# Fitting a minibinder to a loop on SUFU

A histidine stands at the start of a long loop, offering both a ring to pack against and nitrogens for hydrogen bonding. It belongs to our target, Suppressor of fused protein (SUFU) from Corynebacterium.

Here is the target: MNTEEFRNRAAADPTWHPGFDTITAEFQRLYPGQEPEWYHHAIPPSLGGDGYIEEFAKFQSPAGYQHIVTFGMTELGIEEEALGGEYSGWGYEMTLKLPDTSADWWWTINLLEFFARYTYESGNWFKPYATIRLNGSPIIEDEGCTITAFVTAPDTEARTQQGIYGKTSFVQLVGVTETEIQHLDGLPEEEVKAFIATMQADNPHLVTDLFRTKEYLEYRVV

And here is the starting binder, a helical protein of 87 residues: KFSYWFLVIFFYKLAIRIFAELLGESPEEIDLKKVLKTEEIQEEVAEYFKEKVEEIKERGITDLEEAEREFEKELREKLKEILKRQQ

In silico complex, binder last:
Amino acid sequence: MNTEEFRNRAAADPTWHPGFDTITAEFQRLYPGQEPEWYHHAIPPSLGGDGYIEEFAKFQSPAGYQHIVTFGMTELGIEEEALGGEYSGWGYEMTLKLPDTSADWWWTINLLEFFARYTYESGNWFKPYATIRLNGSPIIEDEGCTITAFVTAPDTEARTQQGIYGKTSFVQLVGVTETEIQHLDGLPEEEVKAFIATMQADNPHLVTDLFRTKEYLEYRVV
Amino acid sequence: KFSYWFLVIFFYKLAIRIFAELLGESPEEIDLKKVLKTEEIQEEVAEYFKEKVEEIKERGITDLEEAEREFEKELREKLKEILKRQQ
């Protein structure tokens, strides 16, 4: 799309949101006809509110898990200066998968916004197969919660999209235990990749179970 | 067809215009974080708009002028009530 076509389209359709539509089109491919559960901050960031993520969406997978995606790490609306880029905004949105039995996704909203703030304010972004070590506390206030940290992977289902602002990928956050992150932190990417591949044998879509007791430290780098 | 995000922004922009009229200010002078003084009030407004977004989708409203006509009066009364409660 050239600059003139862009300007004409933007002038003709005030509801045109090409970056937002890029994300929803991929999730409509995954979950045809499904309206997700939406969350947005009380005042949108684009209108002066706190935060960086405009919307959070929770889809229900027929495979028995919730699939959460952010709208805010990429260029969502009309931005002529972003036209023809290699990567839209930071180049990805964050995803996370939870069991169907999860009654509350509010901790994921807070976490994803925290990671968005970190990236926007520090310039440090999360590539696939990264480690994200936190403070060692369970991510929710529940004595049974074993998850204290995350690793990242390409989303197991959402595909990299090509839009008018460039590529939009999907980076999935995968919950891990303190023992797991203490081992993985600082290791080469191939270690994290092998760990994730071993987890995928039991858990193909890398669904985060906050109460997981099995640990995957017996992985093998090939 | 309206995206969820567009409808959220639509309602907040309509609210900015209404606050500008009610307070005798220009829309550019409206700071939603100052006009909506507490997090509790901000959350109340956000939940109200979520309900209106669902109503637009349920009724199949696809025209911006129709959306504004359908909701402006109700929104004005809601926002007047909120301002009064904060005095």
């Amino acid at each position: 799309m050239n600059t003139e076509e862009f300007r004409n389209r933007a002038a003709a359709d005030p509801t045109w949101h090409p970056g937002f539509d890029t994300i929803t089109a991929e999730f409509q491919r995954l979950y045809p006809g499904q309206e997700p559960e939406w969350y947005h901050h009380a005042i949108p960031p684009s209108l002066g509110g706190d935060g960086y993520i405009e919307e959070f969406a929770k889809f229900q997978s027929p495979a028995g898990y919730q699939h959460i995606v952010t709208f805010g790490m990429t260029e969502l609306g009309i931005e002529e200066e972003a036209l023809g880029g290699e990567y839209s905004g930071w180049g990805y949105e964050m995803t996370l998968k939870l069991p169907d039995t999860s009654a509350d996704w509010w901790w994921t909203i807070n976490l994803l916004e925290f990671f968005a703030r970190y990236t926007y304010e520090s310039g440090n972004w999360f590539k696939p197969y990264a480690t994200i070590r936190l403070n060692g506390s369970p991510i929710i206030e529940d004595e049974g919660c074993t998850i204290t940290a995350f690793v990242t992977a390409p989303d197991t289902e959402a595909r990299t999209q090509q839009g008018i602002y460039g590529k939009t990928s999907f980076v999935q956050l995968v919950g891990v235990t303190e023992t797991e992150i203490q081992h993985l932190d600082g290791l080469p990417e191939e270690e994290v990749k092998a760990f994730i591949a071993t987890m995928q044998a039991d858990n193909p879509h890398l669904v985060t179970d906050l109460f997981r007791t099995k640990e995957y430290l017996e992985y093998r780098v090939v | 067809k309206f995206s969820y995000w567009f409808l959220v922004i639509f309602f907040y922009k309509l609210a900015i215009r209404i606050f500008a009229e009610l307070l005798g200010e220009s829309p550019e002078e409206i700071d939603l974080k100052k006009v909506l003084k507490t997090e509790e009030i901000q959350e109340e407004v956000a939940e109200y708009f979520k309900e209106k977004v669902e109503e637009i989708k349920e009724r199949g409203i696809t025209d911006l002028e129709e959306a504004e006509r359908e909701f402006e009066k109700e929104l004005r009364e809601k926002l007047k009530e909120i301002l009064k409660r904060q005095q």

That histidine is the target's H40, and its loop runs on through A42, I43, P44, L47 and D50. Everything we see, structures and effects on binding alike, is a plausible computed guess rather than a measurement. Each trial edits the binder that is the current lead.

## The first helix and its neighbors

We begin with W5Y/A46V, which is expected to help. In the binder's first helix, W5 spreads across the target's H17, F20 and L76 and hydrogen-bonds to E54. The smaller tyrosine moves toward the target's H40 and P44, keeps the E54 bond and adds one to that residue's backbone, which may suit this polar spot. In the second helix, valine touches the target's A42 as alanine did. Binder Y4 loses its contacts, but the pair becomes the current lead.

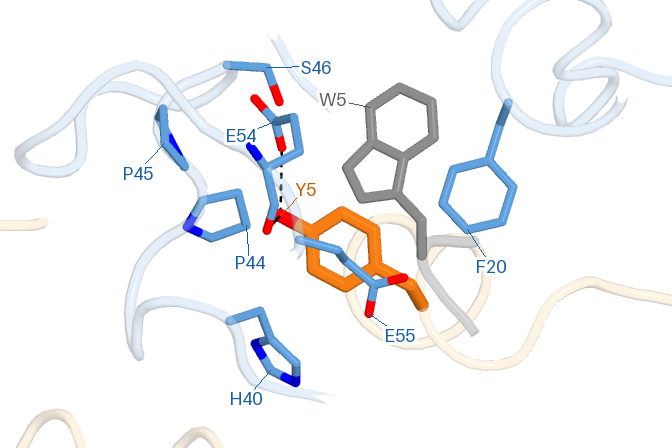
W5Y, with the old side chain in gray, the new one in orange, and target residues including H40, P44 and E54 in blue. Dashes in these pictures mark polar contacts in a single prediction; the description keeps to bonds found in a majority of the models.

K13W/Q42I is expected to hurt badly. Binder K13 rests on the target's L47, and Q42 on its I43. With greasier side chains in both places, no reliable pose emerges, so we cannot tell which edit is responsible.

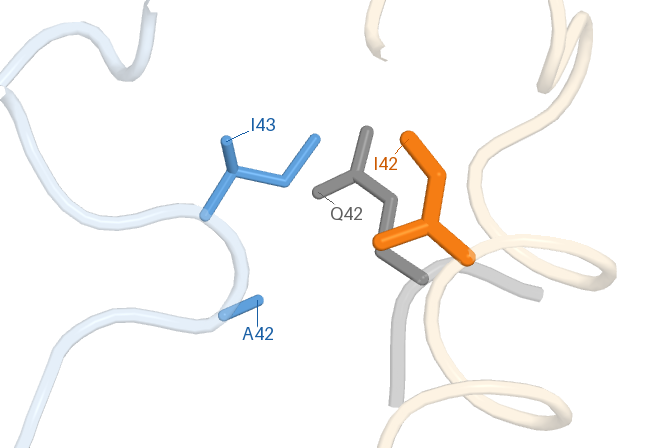
Q42I beside the target's A42 and I43.

With Y4H/V46S, predicted binding improves. Where Y4 had no steady contact, histidine packs on the target's W38 and hydrogen-bonds to E55, plausibly a good match for an aromatic and acidic patch. Serine keeps the contact with the target's A42, and binder Y5 returns to H17 and F20. Both edits go forward.

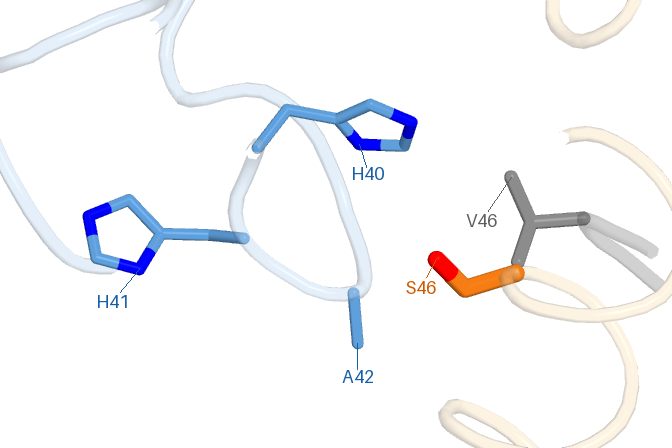
V46S near the target's H40, H41 and A42.

Y5F/V8I/L32K should hurt a great deal. It removes the hydroxyl that can bond to the target's E54, enlarges the side chain on its H40, and puts a charge where leucine covered its I43. Any of these could matter, and the complex is too uncertain to separate them.

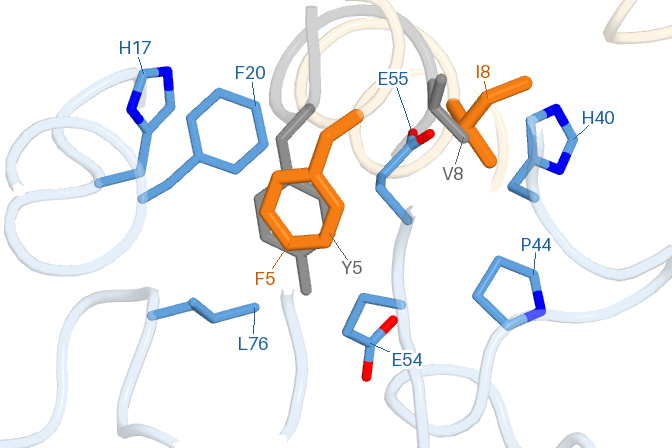
Y5F and V8I among target residues including F20, H40 and E54.

## Along the target's long loop

A heavy cost is also expected from V8A/K33E. Alanine hardly reaches the target's H40, which valine packed against. In the binder's loop, K33 forms a salt bridge with the target's D50. Glutamate finds that residue's backbone instead, but it probably pays for bringing like charges together.

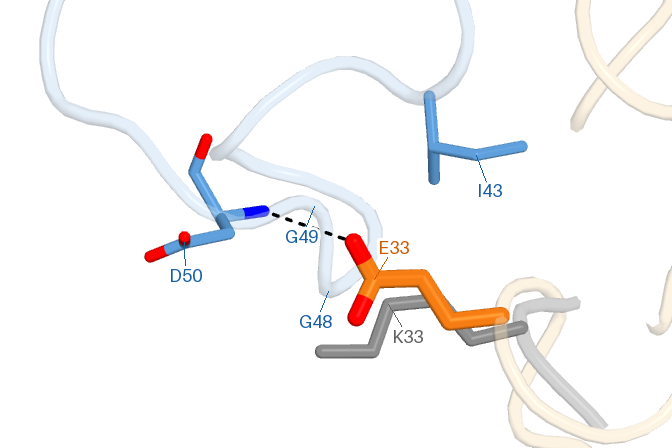
K33E with the target's I43, G48, G49 and D50.

F2L/L32E is predicted to hurt severely. Binder F2 lies on the target's T15 and L32 on its I43, and the edited design has no dependable pose. A charge against isoleucine is a reasonable suspect, though the lost ring may count too.

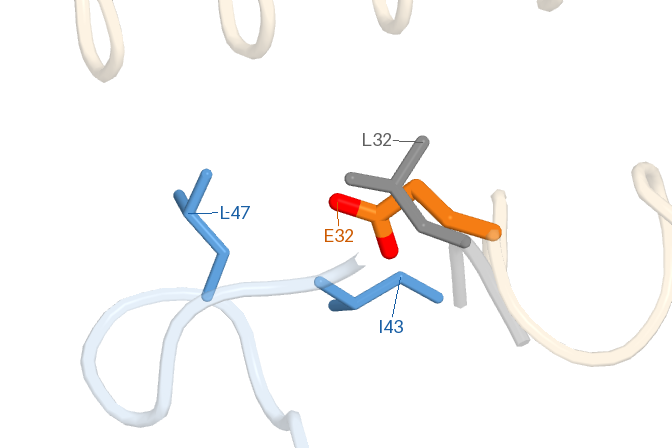
L32E near the target's I43 and L47.

For K13R/K50L, the expectation is weaker binding. Arginine only grazes the target's L47, as lysine does in the current lead. Leucine at binder position 50 makes less contact with the target's H40 than lysine did, and binder H4 loses its bond to E55. The loss may reflect those loosened contacts.

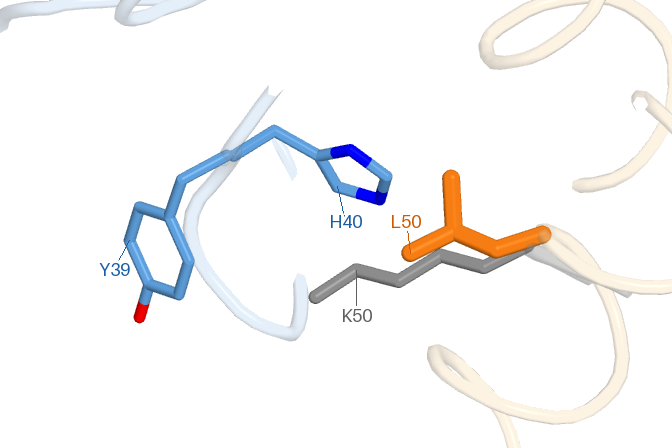
K50L beside the target's Y39 and H40.

I9L/Y12F/K50D is expected to help. Leucine keeps isoleucine's place on the target's P44 and L47. Phenylalanine gives up tyrosine's bond to the target's A42 backbone and lies across I43, P44 and L47, a fittingly nonpolar surface. Aspartate hydrogen-bonds to the target's H40, where lysine only packed, and binder S46 now bonds to the A42 backbone. The three edits share the credit and enter the current lead together.

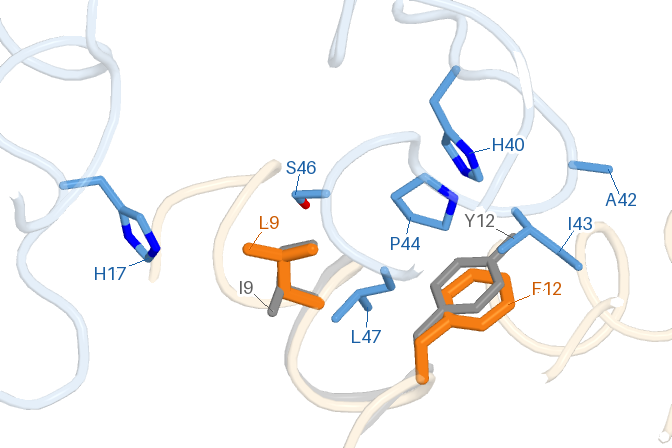
Y12F and I9L along the target's A42, I43, P44 and L47.

F2I/L32I/K33Q looks mild, yet is expected to hurt greatly. The isoleucines keep the old contacts with the target's T15 and I43. Glutamine, being neutral, cannot keep the salt bridge to the target's D50, and binder Y5 loses its bond to E54. Those polar losses offer a possible explanation.

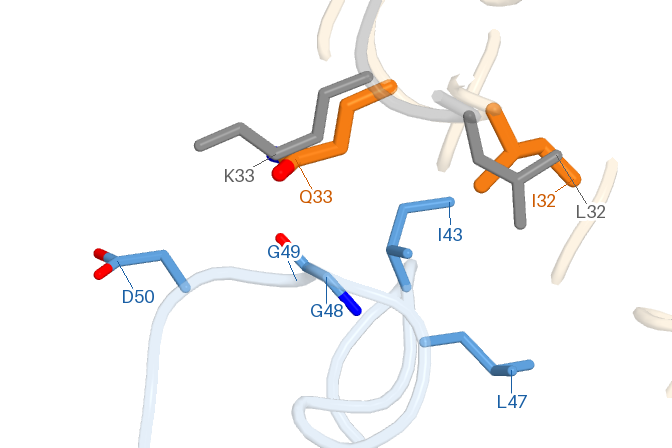
K33Q and L32I facing the target's I43, L47 and D50.

Predicted binding suffers with L9I/S46W. Isoleucine still covers the target's P44 and L47. Tryptophan trades serine's bond to the target's A42 backbone for one to H40 and packs more widely, but the pose shifts, and binder F2, S3 and H4 lose contacts. The large ring may be pushing the binder out of position.

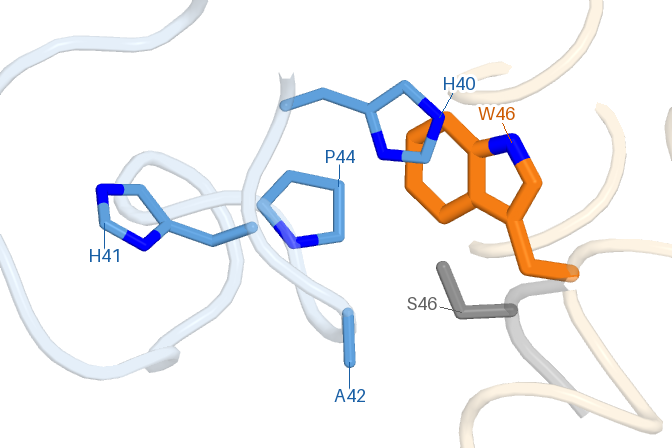
S46W against the target's H40, A42 and P44.

L9Q/K33G is likewise expected to hurt. Glutamine bonds to the target's S46 and still touches L47, but leaves P44. Glycine removes the salt bridge to the target's D50, and binder Y5 again lets go of E54. The new hydrogen bond apparently cannot make up for all that.

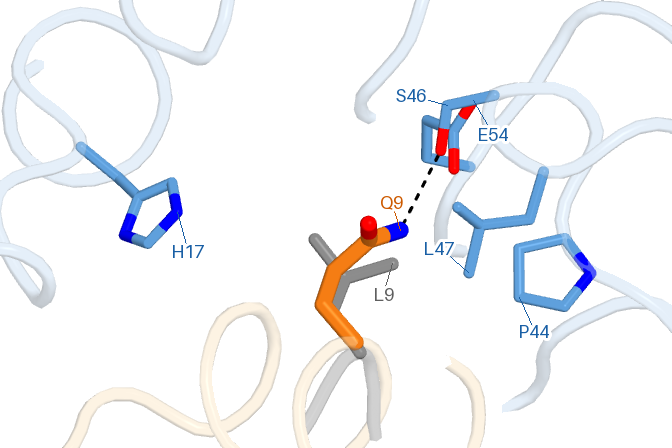
L9Q near the target's P44, S46 and L47.

## The patch around the target's T15, and the loop opposite

F6V/V35T/E43I should make little difference, and the current lead stays. Valine keeps phenylalanine's contacts with the target's T15 and H17 but misses P14. Binder position 35 has no steady contact either way, and isoleucine only brushes the target's A42, where glutamate packed. These lost contacts seem dispensable.

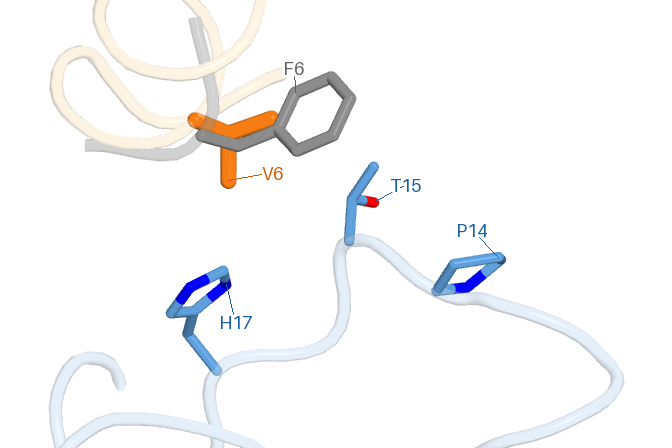
F6V beside the target's P14, T15 and H17.

F6Y/E43R, we expect, hurts. Tyrosine touches the target's T15 and H17 and misses P14, just as valine did, while arginine leaves the target's A42 to bond with Y39. The contacts don't explain the decline.

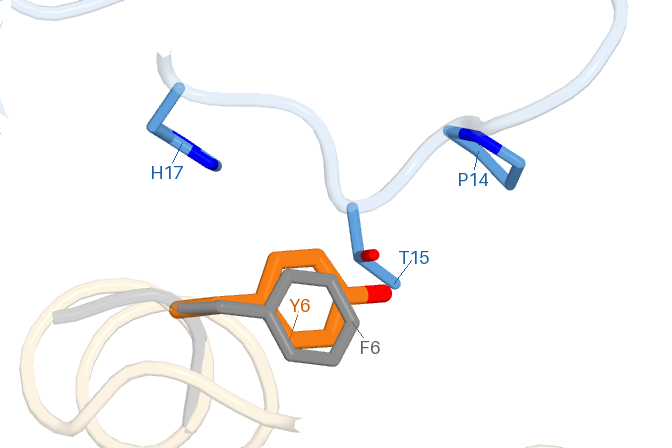
F6Y with the target's P14, T15 and H17.

A steep drop in predicted binding follows L9P/K33D. Proline scarcely meets the target's P44 and L47, which leucine covered, and may distort the first helix. Aspartate replaces the salt bridge with a charge that should repel the target's D50. Binder Y5 also loses its E54 bond.

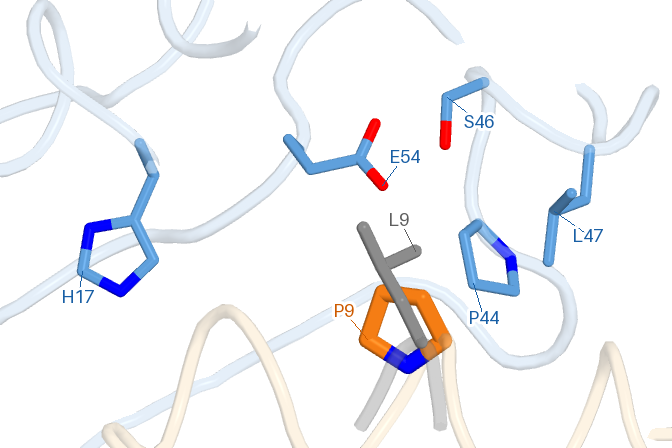
L9P near the target's P44, L47 and E54.

K33Y/E43I is expected to hurt as well. Tyrosine packs on the target's I43 and G49 and bonds to the D50 backbone, but offers no positive charge. Isoleucine again only skims the target's A42. Since E43I was part of a neutral trial, the missing salt bridge is the likelier cause.

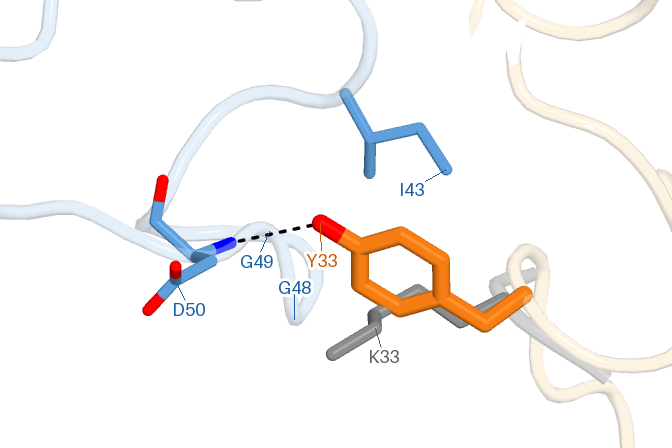
K33Y against the target's I43, G49 and D50.

The prediction for F6L/S46D is that it hurts. Leucine keeps the target's H17 but loses P14 and T15. Aspartate abandons serine's bond to the target's A42 backbone and turns to H40, already the partner of binder D50. Two nearby acids may compete there, though neither edit is tested alone.

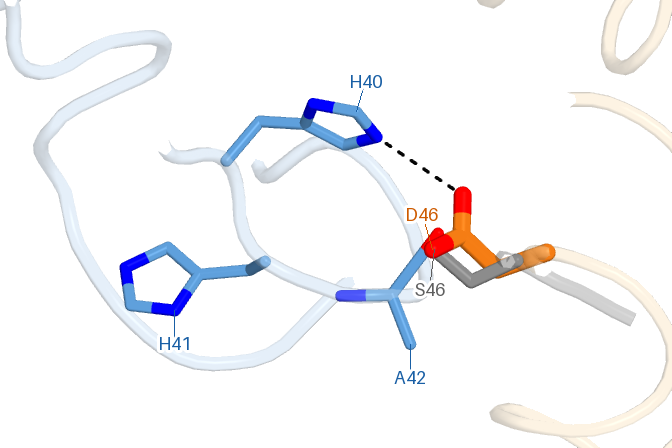
S46D near the target's H40, H41 and A42.

H4Y/F6V/D50K is expected to do serious harm. Tyrosine keeps histidine's contact with the target's W38, adds E55 and bonds to H40, while lysine merely packs on H40, where aspartate bonded. Valine again misses the target's P14. Because F6V appeared in a neutral trial, suspicion falls on the other two edits, despite tyrosine's extra contacts.

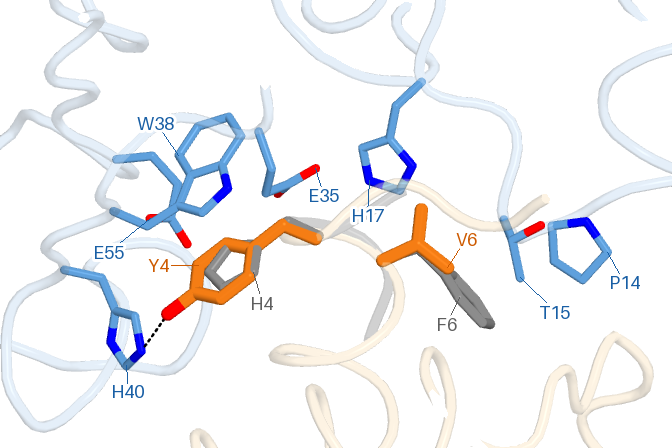
H4Y and F6V with target residues including T15, H17, W38, H40 and E55.

F6L/L32M should hurt sharply. Leucine holds the target's T15 and H17 but not P14, and methionine still packs on its I43. Elsewhere, binder Y5 loses its bond to the target's E54 and binder S46 its bond to A42. Even conservative swaps may unsettle polar contacts some distance away.

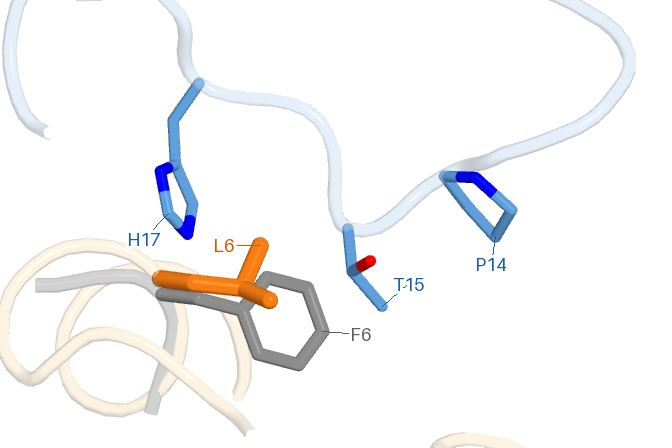
F6L beside the target's P14, T15 and H17.

## The whole interface

The best design is the one produced by I9L/Y12F/K50D. It differs from the start by Y4H/W5Y/I9L/Y12F/A46S/K50D, has a confidently modelled interface, and is predicted to bind far better.

Its sequence is: KFSHYFLVLFFFKLAIRIFAELLGESPEEIDLKKVLKTEEIQEEVSEYFDEKVEEIKERGITDLEEAEREFEKELREKLKEILKRQQ

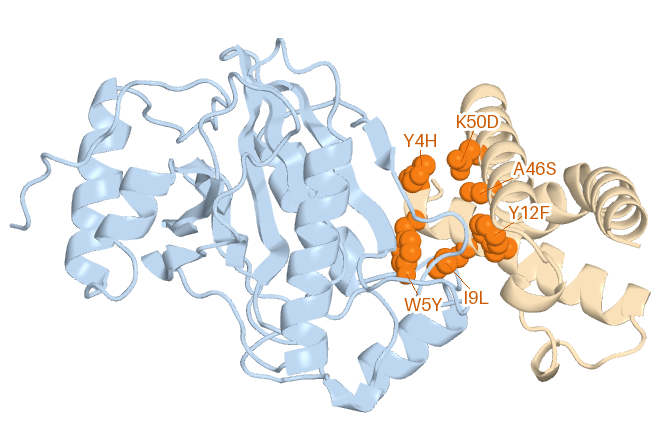
The final complex, with the target in pale blue, the binder in pale orange, and side chains that differ from the start as orange spheres.

So what does this target want? Since the edits always come in groups, our answers are inferences. The predictions favor nonpolar cover for the target's I43, P44 and L47, supplied by binder L9, F12 and L32. Every trial replacing L32 is expected to hurt greatly, even with another nonpolar side chain.

Around that core, they favor well-placed polar partners. Binder Y5 packs on the target's H17 and F20 while bonding to E54. Binder K33 supplies a positive charge for the target's D50, and every trial removing it fares worse. The small binder S46 reaches the target's A42 backbone, and binder D50 bonds to the target's H40. Binder V8 packs on that same histidine, and binder H4 rests on the target's W38. Binder positions 6, 35 and 43 look more forgiving, though only valine, threonine and isoleucine, respectively, pass without an expected cost.

The predictions argue against acids facing the target's D50, charges at binder position 32, proline or glutamine at position 9, and tryptophan or aspartate at position 46. They favor keeping the established hydrogen bonds and the salt bridge to the target's D50 over trading them for broader contact.